# Redesigning a minibinder against a DinB family protein

The target is a DinB family protein from Flavobacteriales.

Target sequence: MQIKESIHQTLNQLENILYQLNDEEYTKTVDLINKQTIGKHVRHIVEFFQCLLQAEKIVCFDSRKRELKIETSTEYTLDTIAKIKVEIEQLDFDQPIVLEQLIGDDVLEVNSTIGRELVYCIDHSIHHFAIIKMVLKADFPYINFDKDFGIAYSTLNFTKQK

Starting binder: SIDYSRFTLNENDSYVYIAAYQVNEAIRAGSNSAEAKRLKSLVDQWRRLHAAGDEAGRRALIEDIARAFKRFAEVEQ

Computed backbone of the complex, before any changes:
């Protein structure tokens, strides 16, 4: 329940930004982020969700498929987010999955769940939101966003500990 | 020329998180450049300051990280 609400809040905040950007702004290189673009950071967010949704038994975010159109077209990205929102509703958050990650020279495999990895996707998204917010404040100050946009939750370490 | 005081500590920490992700990805892909090693060293220092709750230390380090990240990006991209 709360995870679904957080995912929708995260994706809704991203959509709100995307509705206000044209493709020229979306693909404009920005010095603050080393000539990267807002689109590149949004693609990172979207592809992590796609990677998890496409995983069967193993998820490896480092091996995620890359799709450049997410980085260049706000309309295509909005359509992609809409599909993600539908697919997330079908997930069993308790379903086991193995997280694969490179640590130094080794491959680490960790037992996890779909729900745990969705929390990671939310946290990862919030870091990119903070970067996007810095860019908006510096270069596109006419774009509106909620006061809590890009503020990290302590999602794994919620202040309401148990 | 970038005035990082215009950003919150949370925003600066997220900037470092993104730099950490990218340098770790490059190292995993086989990078051994001086620029990657420098950025990695600064990111690791930032992590220690964060774990210690040292806000002033993190503020003092952000400009070095930003410069190292820019040079890393020029070499790795």

All structures and outcomes here are computed predictions rather than laboratory measurements.

## Round 1: F to M at position 69, A to D at position 73

Both substitutions fell in the binder's third helix, where F69 grazed the target's N34 and A73 packed against it. Predicted affinity was essentially unchanged, and the starting design remained the running best. The variant could not be placed reliably on the target, so its contacts offered no explanation.

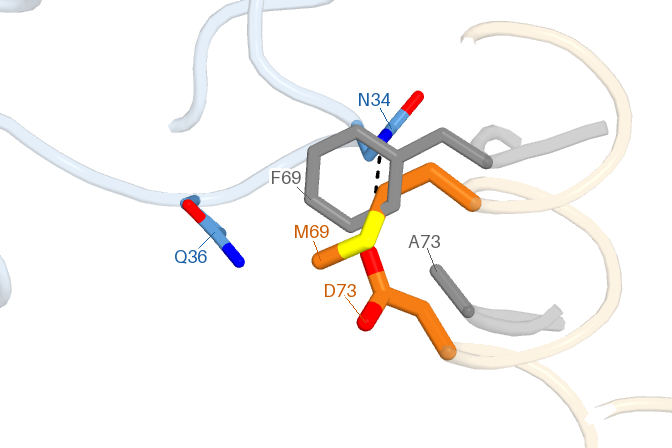
A to D at position 73 and F to M at position 69 near the target's N34 and Q36, with old side chains gray, new ones orange and target residues blue. Only one of the repeated predictions is pictured each time, with dashes for its possible hydrogen bonds; a bond that most other predictions lack is treated as absent in the text.

## Round 2: I to N at position 2, R to W at position 28, F to I at position 69

The binder's I2, in its opening loop, packed against the target's L32. R28, in the first helix, formed a salt bridge with the target's D62 and rested on L102, while F69 brushed N34.

The variant was predicted to bind worse and was dropped. Its pose was uncertain, though losing a hydrophobic contact or a charge pair could plausibly have hurt.

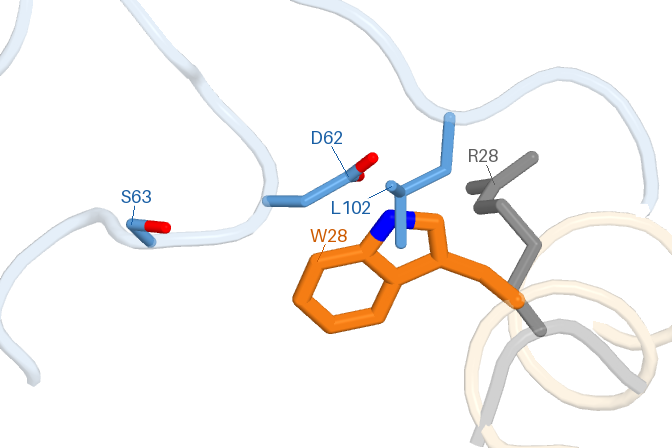
R to W at position 28, overlaid on the earlier pose, with the target's D62, S63 and L102.

## Round 3: R to M at position 6

The binder's R6, also in the opening loop, only skimmed the target's K137 and A138. With methionine there, predicted affinity decreased, and the starting design stayed. No dependable pose emerged to show why.

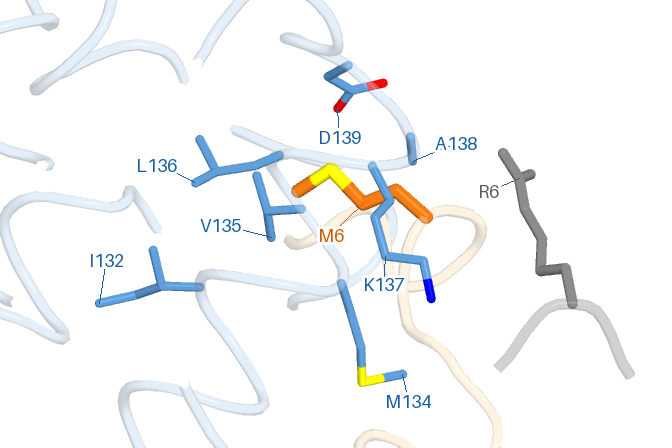
R to M at position 6, overlaid on the earlier pose, near the target's M134, K137 and A138.

## Round 4: Y to F at position 21, F to L at position 69, Q to K at position 77

The binder's Y21, in the first helix, lay against the target's H44 and F48 and hydrogen-bonded to R64. F69 grazed the target's N34, and the terminal Q77 grazed N34 and Q36.

This combination was predicted to bind worse and was set aside. Phenylalanine lacks tyrosine's hydrogen-bonding hydroxyl, but without a trustworthy pose no single substitution could be blamed.

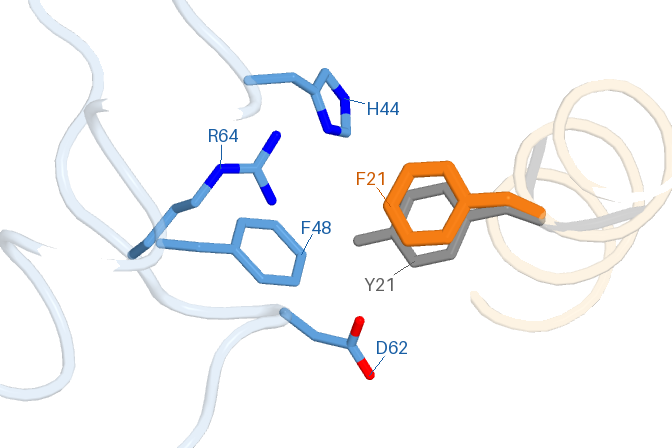
Y to F at position 21, overlaid on the earlier pose, with the target's H44, F48, D62 and R64.

## Round 5: Y to E at position 21

This time glutamate alone replaced the binder's Y21, the residue touching the target's H44, F48 and R64. Predicted affinity increased sharply, and the variant became the running best.

E21 still packed on the target's H44 and now hydrogen-bonded to H124 and H128. A carboxylate can accept hydrogen bonds from histidines, so it probably suited this cluster better than an aromatic ring did. The gain came even though the binder's E11 lost its salt bridge to the target's K133, and the binder's Y15 lost its hydrogen bond to the L32 backbone.

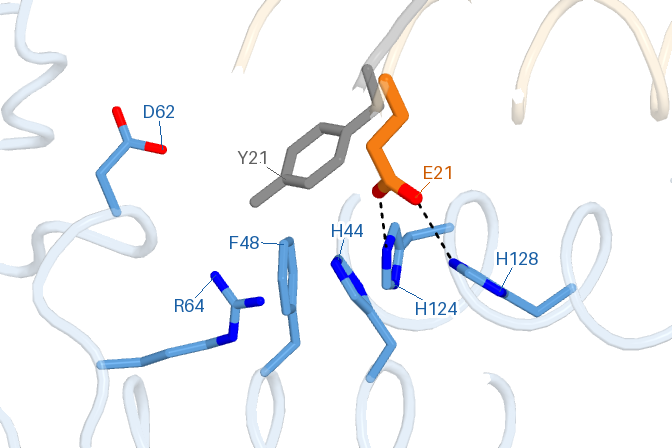
Y to E at position 21 among the target's H44, F48, R64, H124 and H128.

## Round 6: F to I at position 7, Y to L at position 17, I to V at position 18

The binder's loop residue F7 packed on the target's L32 and M134. In the first helix, Y17 leaned on the target's H127, and I18 on H127, H128 and I131.

With these smaller side chains, the design was predicted to bind worse and was not kept. L17 and V18 held the same partners, but I7 made no lasting contact, the pose shifted, and the binder's I2 left the target's L32. The loop may have needed phenylalanine's reach to stay anchored.

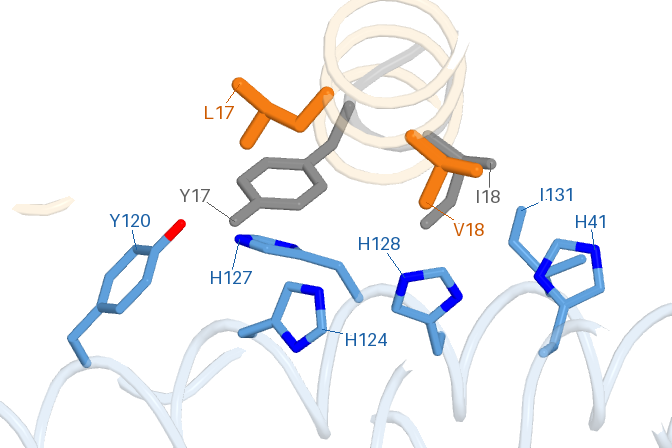
I to V at position 18 and Y to L at position 17 beside the target's H127, H128 and I131.

## Round 7: S to N at position 14, I to Y at position 18, Q to N at position 22

Along the binder's first helix, S14 hydrogen-bonded to the target's H127, I18 packed on H127, H128 and I131, and Q22 hydrogen-bonded to Q36. Predicted affinity decreased steeply, and the round 5 design stood.

N14 traded its hydrogen bond for packing on the target's A130, and the shorter N22 hardly reached Q36. Y18 kept I131 but otherwise turned to the target's I33, Q36 and H41, while the binder's E21 lost its histidine hydrogen bonds. The bulky tyrosine may have unsettled the helix's fit, though it was not tested alone.

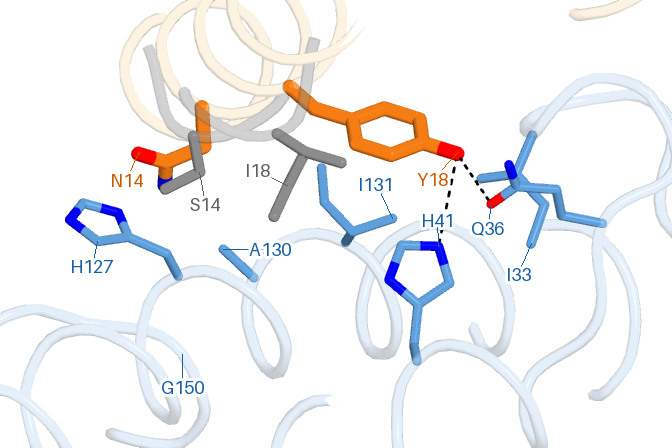
I to Y at position 18 and S to N at position 14, with the target's I33, Q36, H41, H127, A130 and I131.

## Round 8: V to A at position 43, F to W at position 69

The binder's V43, in the second helix, had no persistent target contact, and F69 just brushed the target's N34. The pair was predicted to bind better, and both substitutions were carried forward.

A43 stayed out of contact, and W69 only grazed the target's N34 and Q36. Elsewhere, the binder's E11 regained the target's K133, Y15 packed on M134, and E25 hydrogen-bonded to H44. The benefit may have come indirectly, through how the helices settled, and neither substitution could be credited alone.

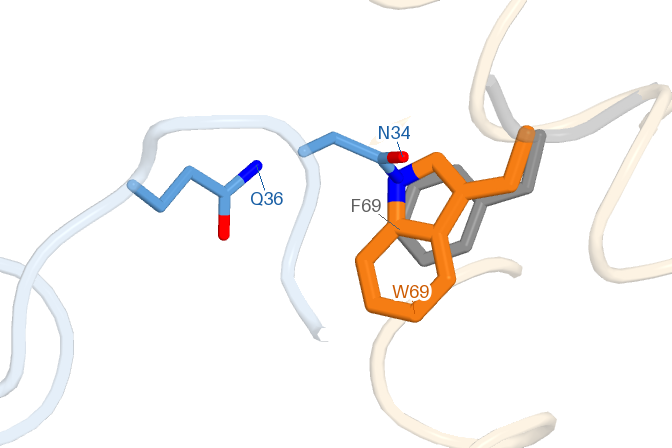
F to W at position 69 near the target's N34 and Q36.

## Round 9: N to L at position 12, A to S at position 36

The binder's N12, in the first helix, lightly touched the target's M134, while A36, in the second, had no regular partner. Predicted affinity held about level, so neither substitution was kept.

The new side chains were just as peripheral. The binder's Y15 gained packing and a hydrogen bond with the target's L32, to no evident benefit.

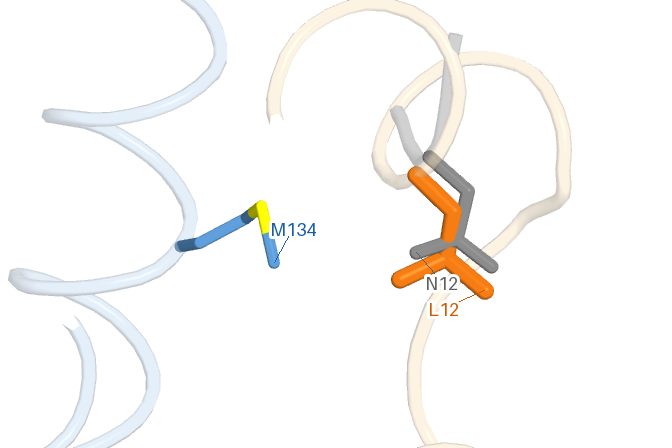
N to L at position 12 near the target's M134.

## Round 10: I to V at position 65

The binder's I65, in the third helix, made no sustained contact with the target. The valine variant was predicted to bind about as well, leaving the round 8 design in place. V65 was also out of contact, which probably explains the tolerance, and the binder's Y15 again picked up the target's L32.

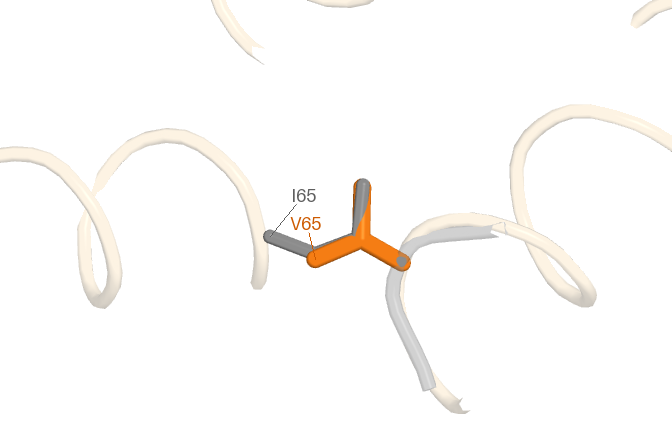
I to V at position 65, with no target residue close enough to draw.

## Round 11: I to V at position 18, E to F at position 21, E to M at position 25

The binder's I18 sat on the target's H127, H128 and I131, and E21 packed on H44 and hydrogen-bonded to H124 and H128. One helical turn along, E25 hydrogen-bonded to the target's H44 and formed a salt bridge with R64, close to the like-charged D62.

The variant was predicted to bind far worse and was discarded. V18 kept its partners, but F21 merely packed on the target's H44, F48 and H124, and M25 on D62. The binder's S14 also lost its hydrogen bond, and A73 its packing. Nonpolar side chains probably could not make up for the polar bonds lost in this histidine- and arginine-rich patch.

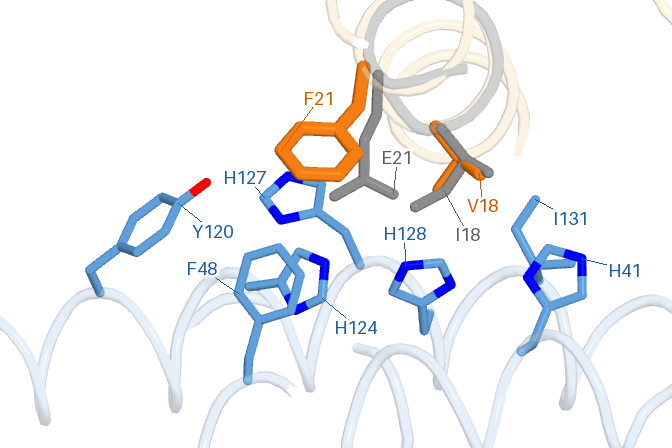
I to V at position 18 and E to F at position 21, with the target's F48, H124, H127, H128 and I131.

## Round 12: E to F at position 25, R to Y at position 28, K to Y at position 70

The binder's E25 engaged the target's H44 and R64, R28 paired with D62 and packed on L102, and K70, in the third helix, skimmed N34. With aromatics at these positions, predicted affinity decreased greatly, and the running best was unchanged.

F25 scarcely reached the target's D62 and R66, and Y28 kept only L102. Y70 and W69 packed on the target's N34, but that apparently could not offset the lost salt bridges.

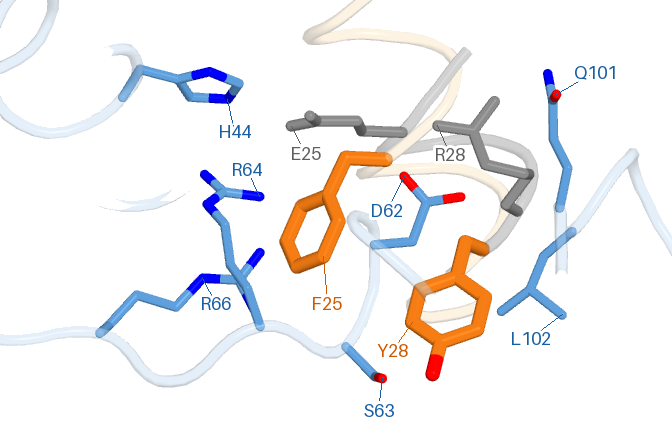
R to Y at position 28 and E to F at position 25, with the target's H44, D62, R64, R66 and L102.

## Round 13: R to M at position 6, N to L at position 12, Q to E at position 22

In the running best, the binder's R6 had no stable partner, N12 brushed the target's M134, and Q22 hydrogen-bonded to Q36. Predicted affinity increased, and all three substitutions entered the new running best.

E22 kept the bond to the target's Q36 and added a salt bridge with K40. M6 packed on the target's K137 and A138, with a backbone hydrogen bond to K137, while L12 remained marginal. The binder's E25 gained a salt bridge with the target's R66 but lost H44, and E21 retained only H124.

The new charge pair with K40 is a plausible contributor, though it was never isolated. Methionine at position 6 had lowered predicted affinity in round 3, so any benefit from it seemed to depend on context.

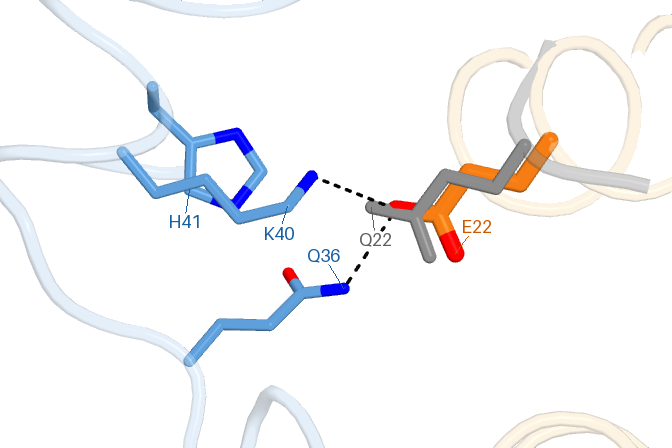
Q to E at position 22 beside the target's Q36, K40 and H41.

## Round 14: S to N at position 14, E to Q at position 21, R to M at position 28

The binder's S14 hydrogen-bonded to the target's H127, and E21 to H124. R28 paired with the target's D62, packed on Q101 and I103, and made a backbone hydrogen bond with G104.

This design was predicted to bind worse and was dropped. N14 kept the target's H127 and added packing on A130, but Q21 had no steady partner and M28 retained only I103. The binder's E25 also lost the target's R66. Weaker anchoring at this end of the helix was a likely cause.

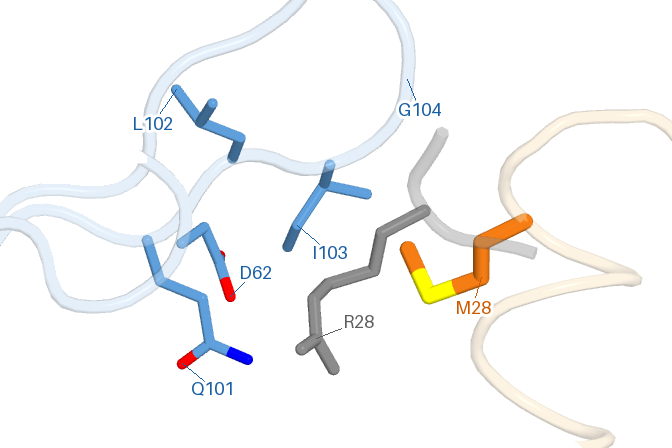
R to M at position 28, with the target's D62, Q101, L102, I103 and G104.

## Round 15: S to N at position 14, E to Q at position 21, E to S at position 25

The binder's S14 and E21, bonded to the target's H127 and H124, were replaced again, now alongside E25, which paired with R66 near the like-charged D62. Predicted affinity barely moved, and the round 13 design stayed.

N14 behaved as in round 14, while Q21 and S25 made no lasting contacts. The binder's E22 lost the target's K40, and R28 lost Q101 and G104 but kept D62. The contrast with round 14 suggests that arginine at position 28 mattered, although removing the repulsion between E25 and D62 may also have offset some losses.

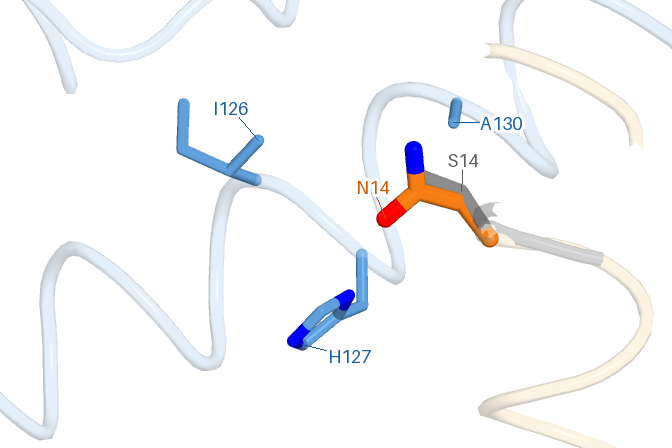
S to N at position 14 near the target's I126, H127 and A130.

## Round 16: Y to F at position 4, K to V at position 70

The binder's loop residue Y4 grazed the target's L32, and K70 grazed N34. The variant was predicted to bind worse and was not adopted.

F4 and V70 both packed more closely on those partners, but the binder's M6 lost its backbone hydrogen bond to the target's K137. The loop may have moved unfavorably, though the contacts did not fully explain the decline.

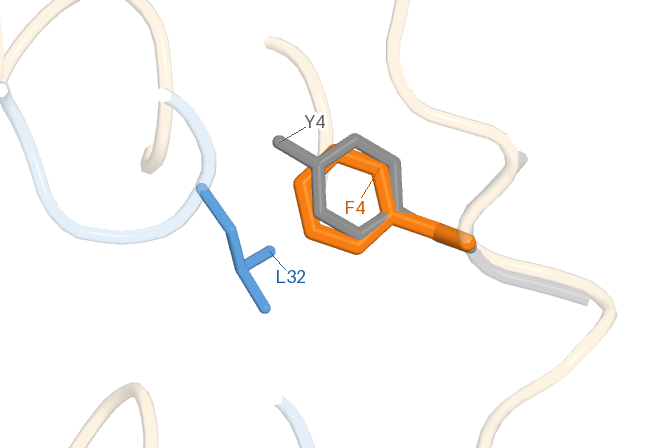
Y to F at position 4 beside the target's L32.

## The final design

The round 13 design was the overall best, predicted to bind far better than the start and with a confidently modelled interface. It carried R to M at position 6, N to L at 12, Y to E at 21, Q to E at 22, V to A at 43 and F to W at 69.

Final binder: SIDYSMFTLNELDSYVYIAAEEVNEAIRAGSNSAEAKRLKSLADQWRRLHAAGDEAGRRALIEDIARAWKRFAEVEQ

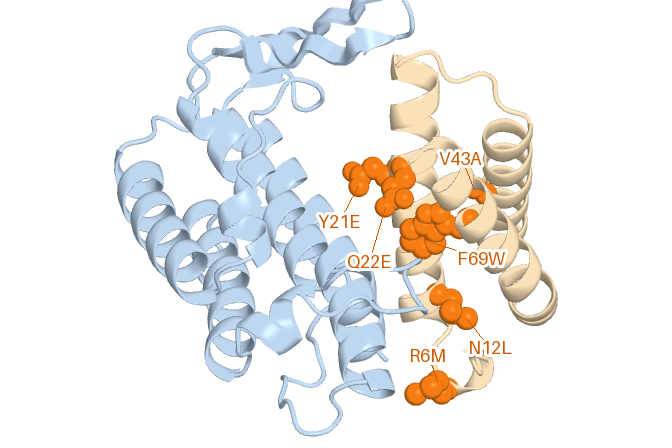
The final complex, with the target pale blue, the binder pale orange and side chains that differ from the start as orange spheres.

## What this target wants from a binder

The predictions favor an interface carried by the binder's opening loop and first helix. Hydrophobic I2, F7, Y15 and I18 covered the target's L32, I131 and M134, while S14, Y17 and I18 met H127, and E11 paired with K133 and K137. Designs that shrank F7 or enlarged I18 lost predicted affinity, always alongside other changes.

Further along the helix, the predictions favor polar and charged side chains. The clearest gain came from glutamate replacing tyrosine at binder position 21, facing the target's histidines, although glutamine was tolerated in one later combination. Glutamate at 22 complemented the target's Q36 and K40, and position 25 accommodated glutamate or, in that same combination, serine. Arginine at 28 paired with the target's D62, and every design that replaced it was predicted to bind worse.

The predictions argue against putting aromatic or other nonpolar side chains at binder positions 21, 25 and 28. They also give little reason to chase closer packing on the target's N34, which never accompanied a gain.